Interviewer: On this face of a copper chaperone from Sinomicrobium, an arginine stands out, with an aspartate on either side of it in the chain and greasy residues nearby. What are the starting sequences?

Designer: They are these, with each chain numbered sequentially.

Target: MKKEIPAIVEIFRTDITDPVRADICALVLSRHFPHAGIDFDLEDTDHILRIEDSDIDPEGIISVLKSMGITGDLL

Starting antibody Fv: VH: QVQLKESGPGLVAPSQSLSITCTVSGFSLSLAYHHWVRQPPGKGLEWLGMMFIMGRPGYNSALKSRLSISKDNSKSQVFLKMNSLQTDDTAMYYCASGYYEYLVTMEYWGQGTSVTVSS VL: DIVMTQSPSSLAMSVGQKVTMNCKSSQSLFNDEYEDEWLAWYQQKPGQSPKLLIYFASDRYSGVPDRFIGSGSGTDFTLTISSVEAEDLADYFCQQSYGSPHTFGGGTKVEIK

Computed backbone of the complex, before any changes:
């Protein structure tokens, strides 16, 4: 029996302020999570990272951010 | 071997639109930043805009209302469209690209395509 | 916009002489997140496209001869050619990529006597 898994959205606060760094971060995340929708809102005071996927590992996201020297907190 | 080649119309009438295609070989568009730069005859370089890796354009604010930059990774092509051309838009138009490890620096440049705006 | 000012606008040197050219930005180009200066130098020989020489103010791009030396920080940057050669006849441009638009300096024309 096949089940369709609905998309999940997780929101992270980051310390990214530079749009080039955000773009590289999105590239790295997309290689680790190839089906994820990835979007930044750097104008938000929390420098928001939005991840949309059928299954999300928030600890995995935070670990990838940390490997790039980026602080990320699940909101 | 990396190669970038611009293809444009050469001559454009005032008030018309410019479309230039940059065809890239030996290089993955999906891992690189792409830029458009122009150079009026005998003058310096003007950055027009860029295409971020994840598909968002960035534009020179002085020209933003007239510019559109896009890419097609499957065709290895980057596109520039500029509207409402005037004679002072006459220039050599370059595409340039670089792998993200060099951030937004322009590792590779096309040969340029000359665009003259004249009636 | 970040204004990039280059000096001198032109110079002429004999082969073997040291060439020094300067680039000044209207604000600091140090990117705190990368801890680097987002300043690059490009060479444009007559009739040719620009070519990357230096990135991050001081790092030589692959294949660039050791005689090309980038230095400086903050708002003040220098490109030095330690012993100029005939093939170094070119216009030299600095460019900042710290902020949009990614502006170029006006260039320094190097001629060989």
């Amino acid at each position: 029996m096949k089940k369709e898994i609905p998309a999940i959205v997780e929101i992270f606060r980051t310390d990214i302020t530079d749009p080039v760094r955000a773009d590289i971060c999105a590239l790295v995340l997309s290689r680790h999570f190839p089906h994820a929708g990835i979007d930044f809102d750097l104008e938000d005071t929390d420098h928001i990272l939005r991840i949309e996927d059928s299954d999300i590992d928030p600890e995995g996201i935070i670990s990838v951010l940390k490997s790039m020297g980026i602080t990320g907190d699940l909101l | 071997q990396v190669q970038l080649k611009e293809s444009g119309p050469g001559l454009v009438a005032p008030s018309q639109s410019l479309s230039i295609t940059c065809t890239v070989s030996g290089f993955s568009l999906s891992l690189a930043y792409h830029h458009w730069v122009r150079q009026p005859p005998g003058k310096g370089l003007e950055w027009l805009g860029m295409m971020f890796i994840m598909g968002r354009p960035g534009y020179n604010s002085a020209l933003k209302s007239r510019l559109s930059i896009s890419k097609d990774n499957s065709k290895s092509q980057v596109f520039l469209k500029m509207n409402s051309l005037q004679t002072d838009d006459t220039a050599m138009y370059y595409c340039a690209s670089g792998y993200y490890e060099y951030l937004v620096t322009m590792e590779y440049w096309g040969q340029g395509t000359s665009v003259t705006v004249s009636s | 916009d970040i204004v990039m000012t280059q000096s001198p606008s032109s110079l002429a040197m004999s082969v073997g002489q040291k060439v020094t050219m300067n680039c000044k930005s209207s604000q600091s180009l140090f990117n705190d997140e990368y801890e680097d200066e987002w300043l690059a130098w490009y060479q444009q020989k007559p009739g040719q496209s620009p070519k990357l020489l230096i990135y991050f103010a001081s790092d030589r791009y692959s294949g660039v001869p050791d005689r090309f030396i980038g230095s400086g920080s903050g708002t003040d940057f220098t490109l030095t050619i330690s012993s100029v050669e005939a093939e170094d006849l070119a216009d030299y441009f600095c460019q900042q990529s710290y902020g949009s638009p990614h502006t170029f300096g006006g260039g320094t024309k190097v001629e060989i006597k």

The arginine is target Arg21, between Asp18 and Asp23. Val20, Ile24 and Leu27 supply the grease. H: marks the antibody's heavy chain and L: its light chain. Every structure and every outcome here is computed, not measured, so whether any design really binds is unknown.

Interviewer: The first mutant pairs H:Tyr33Arg, in CDR-H1, with L:Glu33Pro, in CDR-L1. How does it fare?

Designer: It is predicted to weaken binding, so the starting design remains the current lead. There, H:Tyr33 hydrogen-bonds to and packs against target Asp23. L:Glu33 hydrogen-bonds to Thr17 and Asp18 and forms a salt bridge with Arg21. Neither new side chain can be placed reliably. Uncharged proline cannot keep that salt bridge, a likely loss, but the pair's effects cannot be separated.

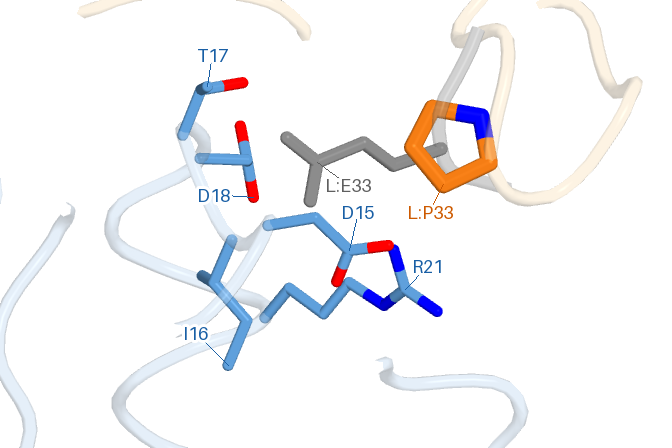
L:Glu33Pro laid onto the earlier design's pose, with the old side chain gray, the new one orange and target residues, including Thr17, Asp18 and Arg21, blue. Throughout, dashed lines are the polar contacts of just the one model drawn; the text follows the consensus of the predictions, so the two can differ.

Interviewer: Next come H:Tyr100Asn, in CDR-H3, and L:Asn31Leu, in CDR-L1.

Designer: This mutant underperforms the current lead in silico, and nothing carries forward. H:Tyr100 packs on target Leu27, while L:Asn31 hydrogen-bonds to Asp18. The model gives no dependable position for either replacement. Leucine's side chain cannot hydrogen-bond and asparagine is a polar partner for Leu27, so both swaps plausibly mismatch their surroundings.

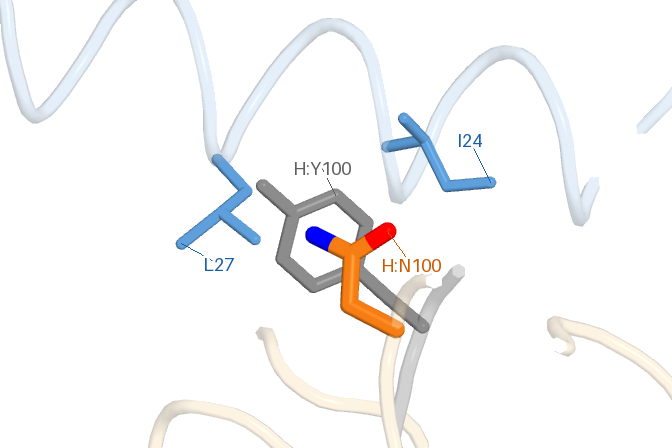
H:Tyr100Asn laid onto the earlier design's pose, near target Ile24 and Leu27.

Interviewer: What about H:Tyr100Arg alone?

Designer: Computed binding goes down, and the current lead stands. With a single substitution, the loss belongs to this position. Tyrosine's packing on target Leu27 has no reliably modelled replacement. A charged side chain probably suits that greasy neighbor less well than an aromatic ring.

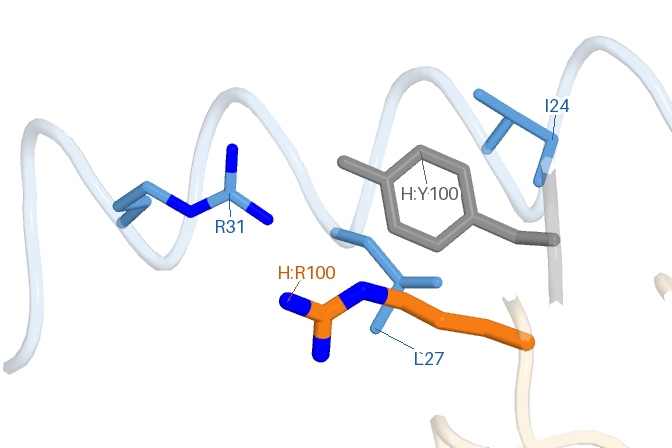
H:Tyr100Arg near target Ile24, Leu27 and Arg31.

Interviewer: And H:Tyr100Thr combined with L:Glu33Asp?

Designer: The combination is predicted to be deleterious, so it is dropped. Threonine is smaller than tyrosine and has no ring to lay against target Leu27, which may cost packing. Aspartate keeps glutamate's negative charge on a shorter side chain. Neither is placed with confidence, so the aspartate cannot be judged from this pair.

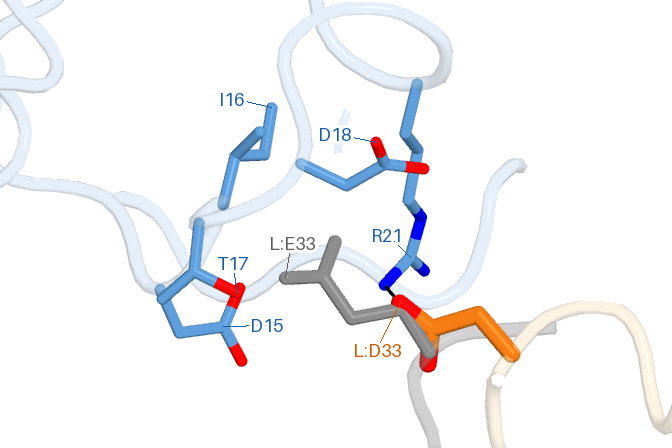
L:Glu33Asp near target Thr17, Asp18 and Arg21.

Interviewer: L:Tyr34Lys, also in CDR-L1, is tried on its own. What happens?

Designer: It is predicted to weaken binding, leaving the current lead unchanged. L:Tyr34 packs on target Arg21 and its side chain hydrogen-bonds to that residue's backbone. The lysine's position is uncertain, but putting a second positive charge near Arg21 is probably unfavorable.

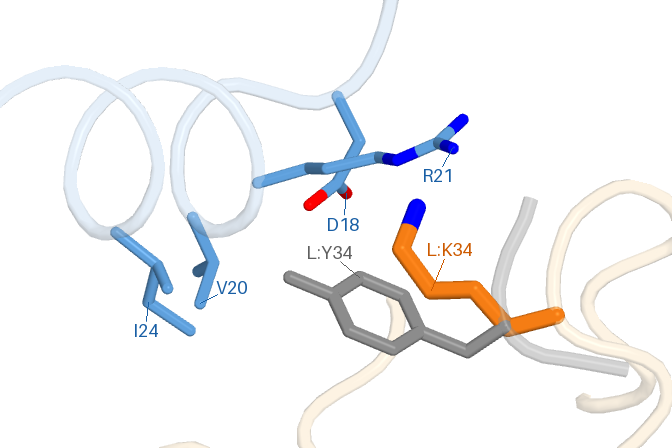
L:Tyr34Lys laid onto the earlier design's pose, near target Asp18, Val20 and Arg21.

Interviewer: Then L:Trp38Arg, at the far end of CDR-L1.

Designer: This substitution outperforms the current lead in silico and becomes the new one. The tryptophan packs on target Val20; the arginine instead forms a salt bridge with Asp18. That pairing of opposite charges probably helps. Elsewhere, H:Tyr33 now also packs on Val20, while H:Leu31 loses its packing on Leu27 and L:Tyr34 its hydrogen bond to Arg21's backbone.

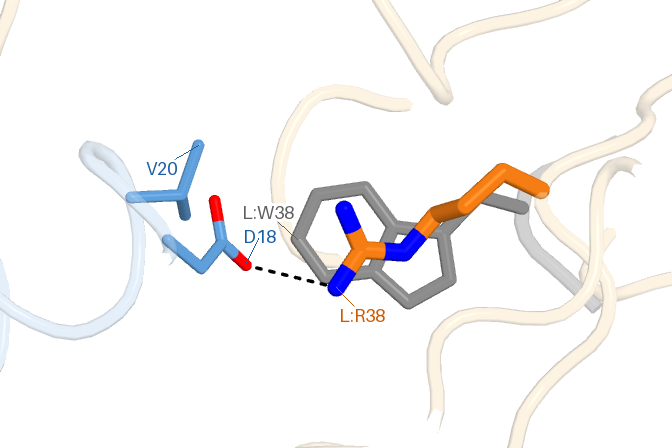
L:Trp38Arg near target Asp18 and Val20.

Interviewer: With L:Arg38 in place, H:Tyr33Phe and L:Glu33Asp are made together.

Designer: Computed binding goes up by a large margin, and both substitutions join the current lead. H:Phe33 gives up tyrosine's hydrogen bond to target Asp23, still packs on Val20 and Asp23, and adds Ile24. L:Asp33 keeps the hydrogen bonds to Thr17 and Asp18 and the salt bridge with Arg21, losing only the packing on Ile16. A less polar ring probably suits the greasy patch, but the pair does not show which substitution matters more.

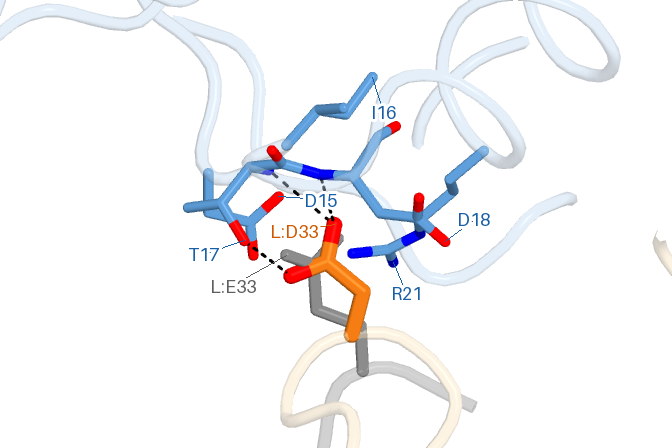
L:Glu33Asp near target Ile16, Thr17, Asp18 and Arg21.

Interviewer: Now H:Ile53Leu, in CDR-H2, with H:Val104Pro, in CDR-H3.

Designer: The pair is predicted to be strongly deleterious, so the current lead holds. Yet the contacts look largely intact. H:Leu53 keeps its backbone hydrogen bond to target Asp23 and its packing on Leu27, and even touches Asp23 and Ile24. H:Pro104 still packs on Val20. H:Met54 loses packing on Asp23, but that hardly accounts for so large a drop.

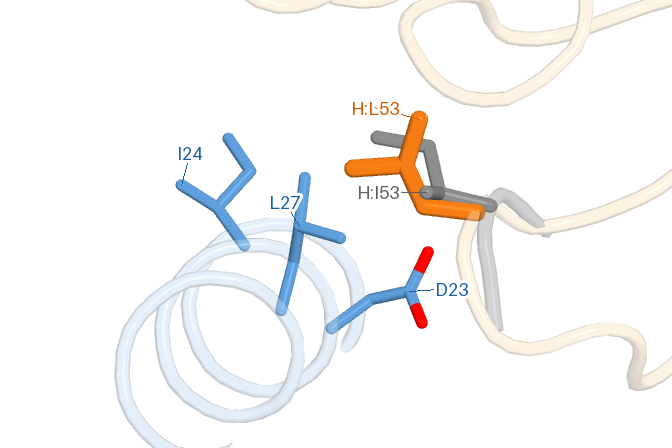
H:Ile53Leu near target Asp23, Ile24 and Leu27.

Interviewer: H:Val104Ile and L:Asp33Tyr come next.

Designer: This mutant falls far below the current lead in computed binding. H:Ile104 keeps the packing on target Val20. L:Tyr33 still touches Arg21 but loses the salt bridge and the contacts with Thr17 and Asp18, hydrogen-bonding to Met68's backbone instead. L:Arg38 also loses its salt bridge with Asp18. Losing negative charge beside Arg21 is a plausible cost, though the isoleucine's share is unknown.

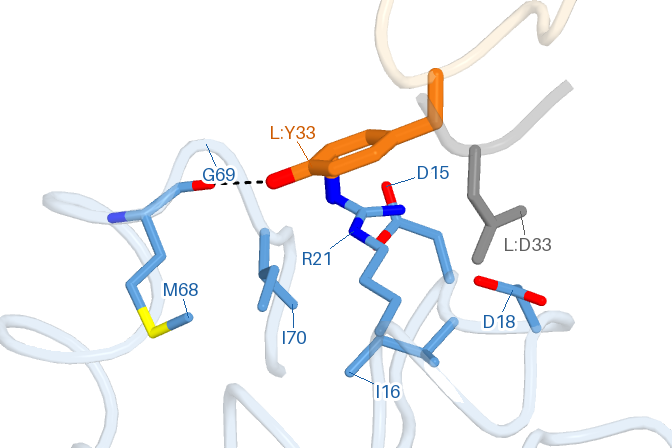
L:Asp33Tyr near target Asp18, Arg21 and Met68.

Interviewer: How about H:Ser30Gln with L:Asp33Gly?

Designer: It is predicted to weaken binding, and the current lead is kept. H:Ser30 lies at the edge of the interface, with only marginal contact to target Leu27, and glutamine does no more. L:Gly33 has no side chain to replace aspartate's polar contacts. L:Asp36 picks up a salt bridge with Arg21, but L:Arg38 ends up near that same positive charge, which is probably unfavorable.

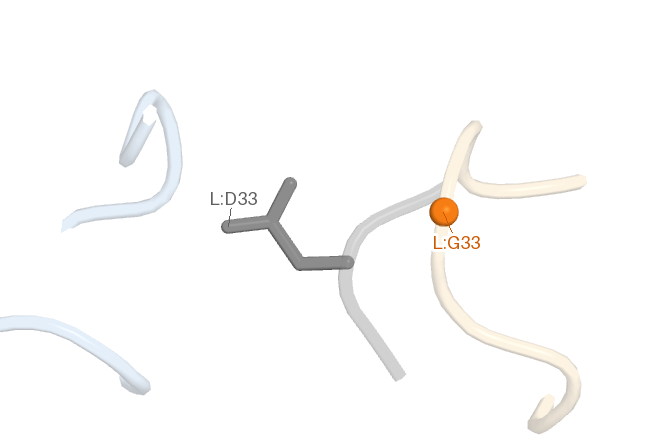
L:Asp33Gly with the old binder laid onto the new pose, where no target residue is close enough to be drawn.

Interviewer: Consider H:Leu31Phe, in CDR-H1, with H:Arg56Phe, in CDR-H2.

Designer: The two together are predicted to be highly deleterious, so neither is retained. H:Leu31 makes only slight contact in the current lead, whereas H:Phe31 packs on target Leu27 and Arg31. Position 56 has no lasting target contact before or after. The added packing does not explain the large loss, nor can it be assigned to one substitution.

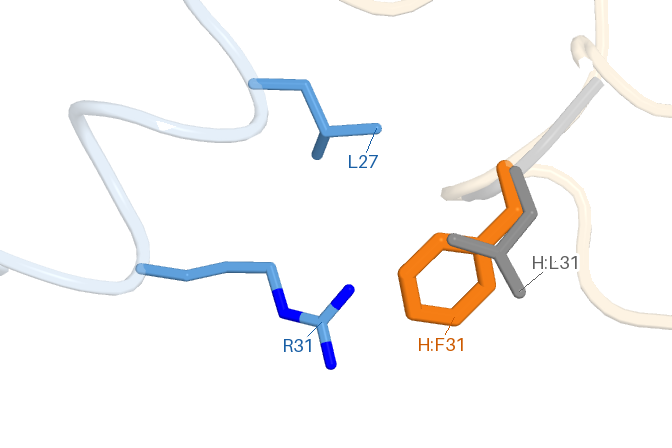
H:Leu31Phe near target Leu27 and Arg31.

Interviewer: H:Val104Pro returns, this time alone.

Designer: Binding is again predicted to weaken greatly, and valine stays in the current lead. Proline packs on target Val20 just as valine does, so the contacts do not reveal the cause. Still, this proline is enough for a large loss by itself, which leaves the effect of H:Ile53Leu in the earlier pair unresolved.

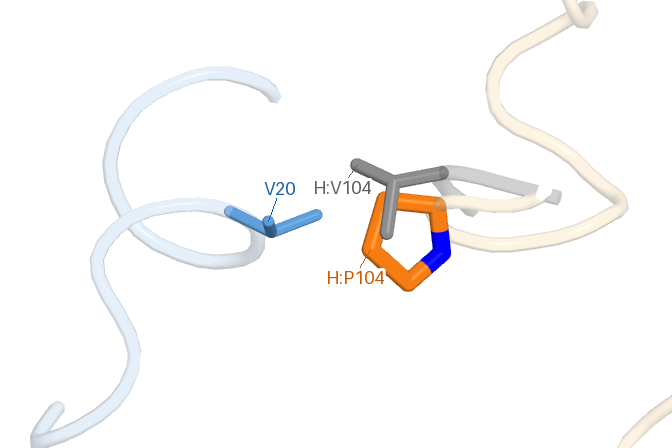
H:Val104Pro near target Val20.

Interviewer: What of H:Ile53Ser and H:Leu103Phe?

Designer: They underperform the current lead badly in silico. H:Ile53 packs on target Leu27 while its backbone hydrogen-bonds to Asp23; H:Leu103 packs on Val20. Neither new side chain has a trustworthy position. Serine is small and polar, so it probably offers Leu27 less, but the phenylalanine may also contribute to the loss.

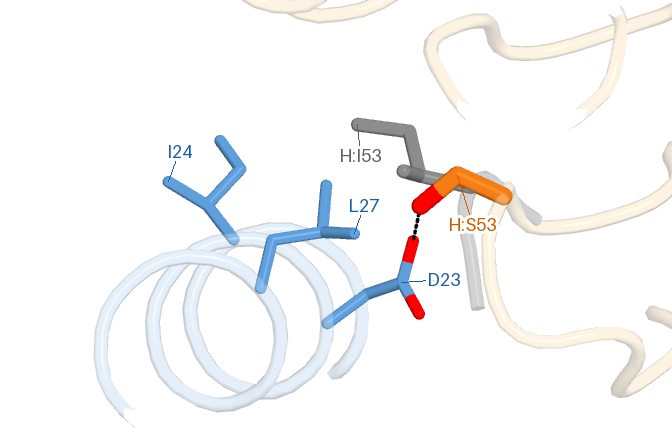
H:Ile53Ser near target Asp23, Ile24 and Leu27.

Interviewer: L:Tyr34Asp gives that position a negative charge. Does it suit?

Designer: It is predicted to be deleterious, and tyrosine remains. In the current lead L:Tyr34 packs on target Arg21. The aspartate sits near Asp18 instead, where like charges probably repel, and L:Asp33 loses its packing on Asp18.

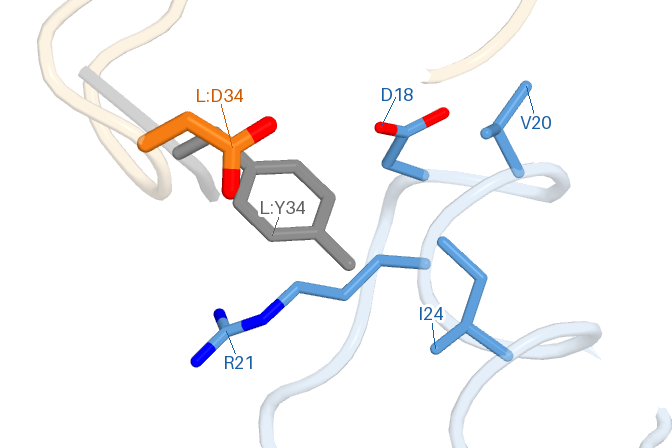
L:Tyr34Asp near target Asp18, Val20 and Arg21.

Interviewer: H:Phe33Tyr restores the original tyrosine, alongside H:Ile53His.

Designer: Computed binding goes down sharply, so the current lead keeps phenylalanine and isoleucine. They pack on target Val20, Asp23 and Ile24, and on Leu27, respectively. The model is unsure where either replacement sits. Both are more polar than what they replace, a probable disadvantage near these greasy residues, but the blame cannot be divided.

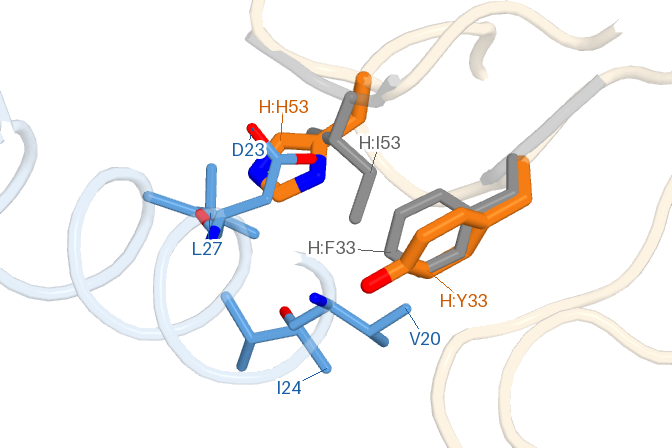
H:Phe33Tyr and H:Ile53His laid onto the earlier design's pose, near target Val20, Asp23, Ile24 and Leu27.

Interviewer: And H:Arg56Trp with L:Tyr34Arg?

Designer: This mutant is predicted to weaken binding substantially, and it is set aside. H:Trp56 gains packing on target Asp23, where arginine had no stable contact. L:Arg34 still packs on Arg21, but now brings positive charge to positive charge, a likely penalty. The tryptophan's own effect stays hidden.

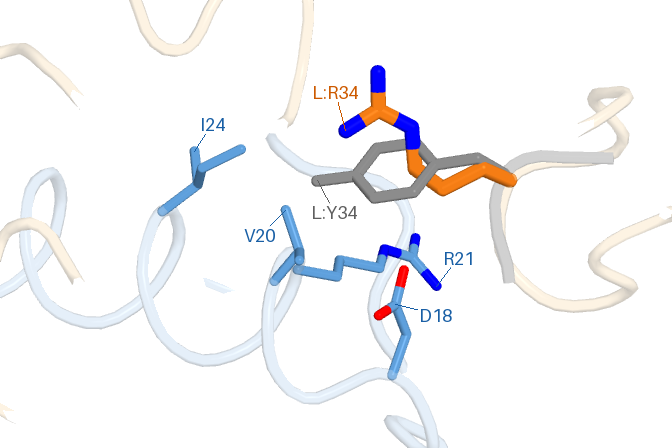
L:Tyr34Arg near target Asp18, Val20 and Arg21.

Interviewer: Now H:Ile53Tyr, by itself.

Designer: It is predicted to be severely deleterious, and the current lead is unchanged. The tyrosine cannot be positioned with confidence. Being larger and more polar than isoleucine, it probably fits less well beside target Leu27. Here the large loss belongs to position 53 alone.

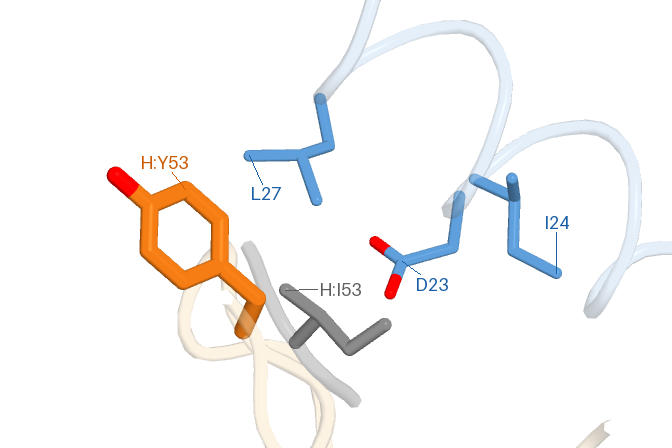
H:Ile53Tyr near target Asp23, Ile24 and Leu27.

Interviewer: Which design stands as the overall best?

Designer: The one carrying L:Trp38Arg, H:Tyr33Phe and L:Glu33Asp. It is predicted to bind far better than the start, and its modelled interface is moderately confident.

Best design: VH: QVQLKESGPGLVAPSQSLSITCTVSGFSLSLAFHHWVRQPPGKGLEWLGMMFIMGRPGYNSALKSRLSISKDNSKSQVFLKMNSLQTDDTAMYYCASGYYEYLVTMEYWGQGTSVTVSS VL: DIVMTQSPSSLAMSVGQKVTMNCKSSQSLFNDDYEDERLAWYQQKPGQSPKLLIYFASDRYSGVPDRFIGSGSGTDFTLTISSVEAEDLADYFCQQSYGSPHTFGGGTKVEIK

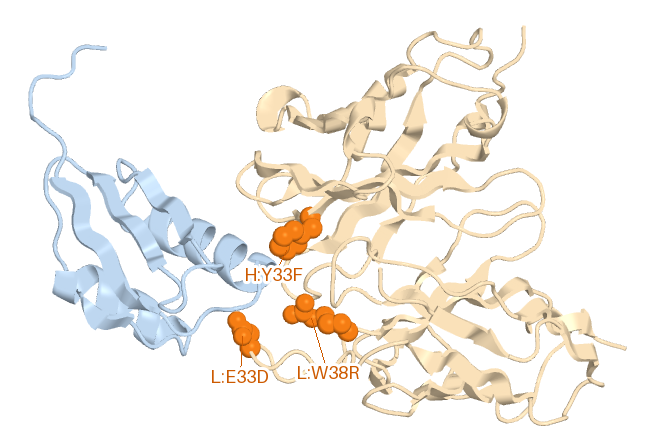
The whole final complex, with the target pale blue, the binder pale orange and the side chains that differ from the start shown as orange spheres.

Interviewer: So what does this target want from a binder?

Designer: The predictions favor a greasy heavy-chain surface beside a charge-matched light-chain loop.

On the heavy chain, keep isoleucine at H:53 against Leu27; tyrosine alone is costly there, and every pair that changes it also loses. Keep an aromatic ring at H:100, since arginine alone weakens predicted binding and the asparagine and threonine pairs agree. Phenylalanine looks suitable at H:33, over Val20 and Ile24, though it was never tested alone. Keep valine at H:104 and avoid proline, even though its contacts look sound.

On the light chain, L:38 favors arginine, opposite Asp18. L:33 seems to want a short acidic side chain for Thr17, Asp18 and Arg21, although the evidence comes only from pairs. L:34 favors neutral, aromatic tyrosine: lysine and aspartate each lose alone, and arginine loses in a pair.

Above all, avoid placing like charges beside Arg21 or Asp18, and don't assume that extra packing means stronger predicted binding. H:Phe31 and H:Trp56 both gain contacts in mutants that do much worse.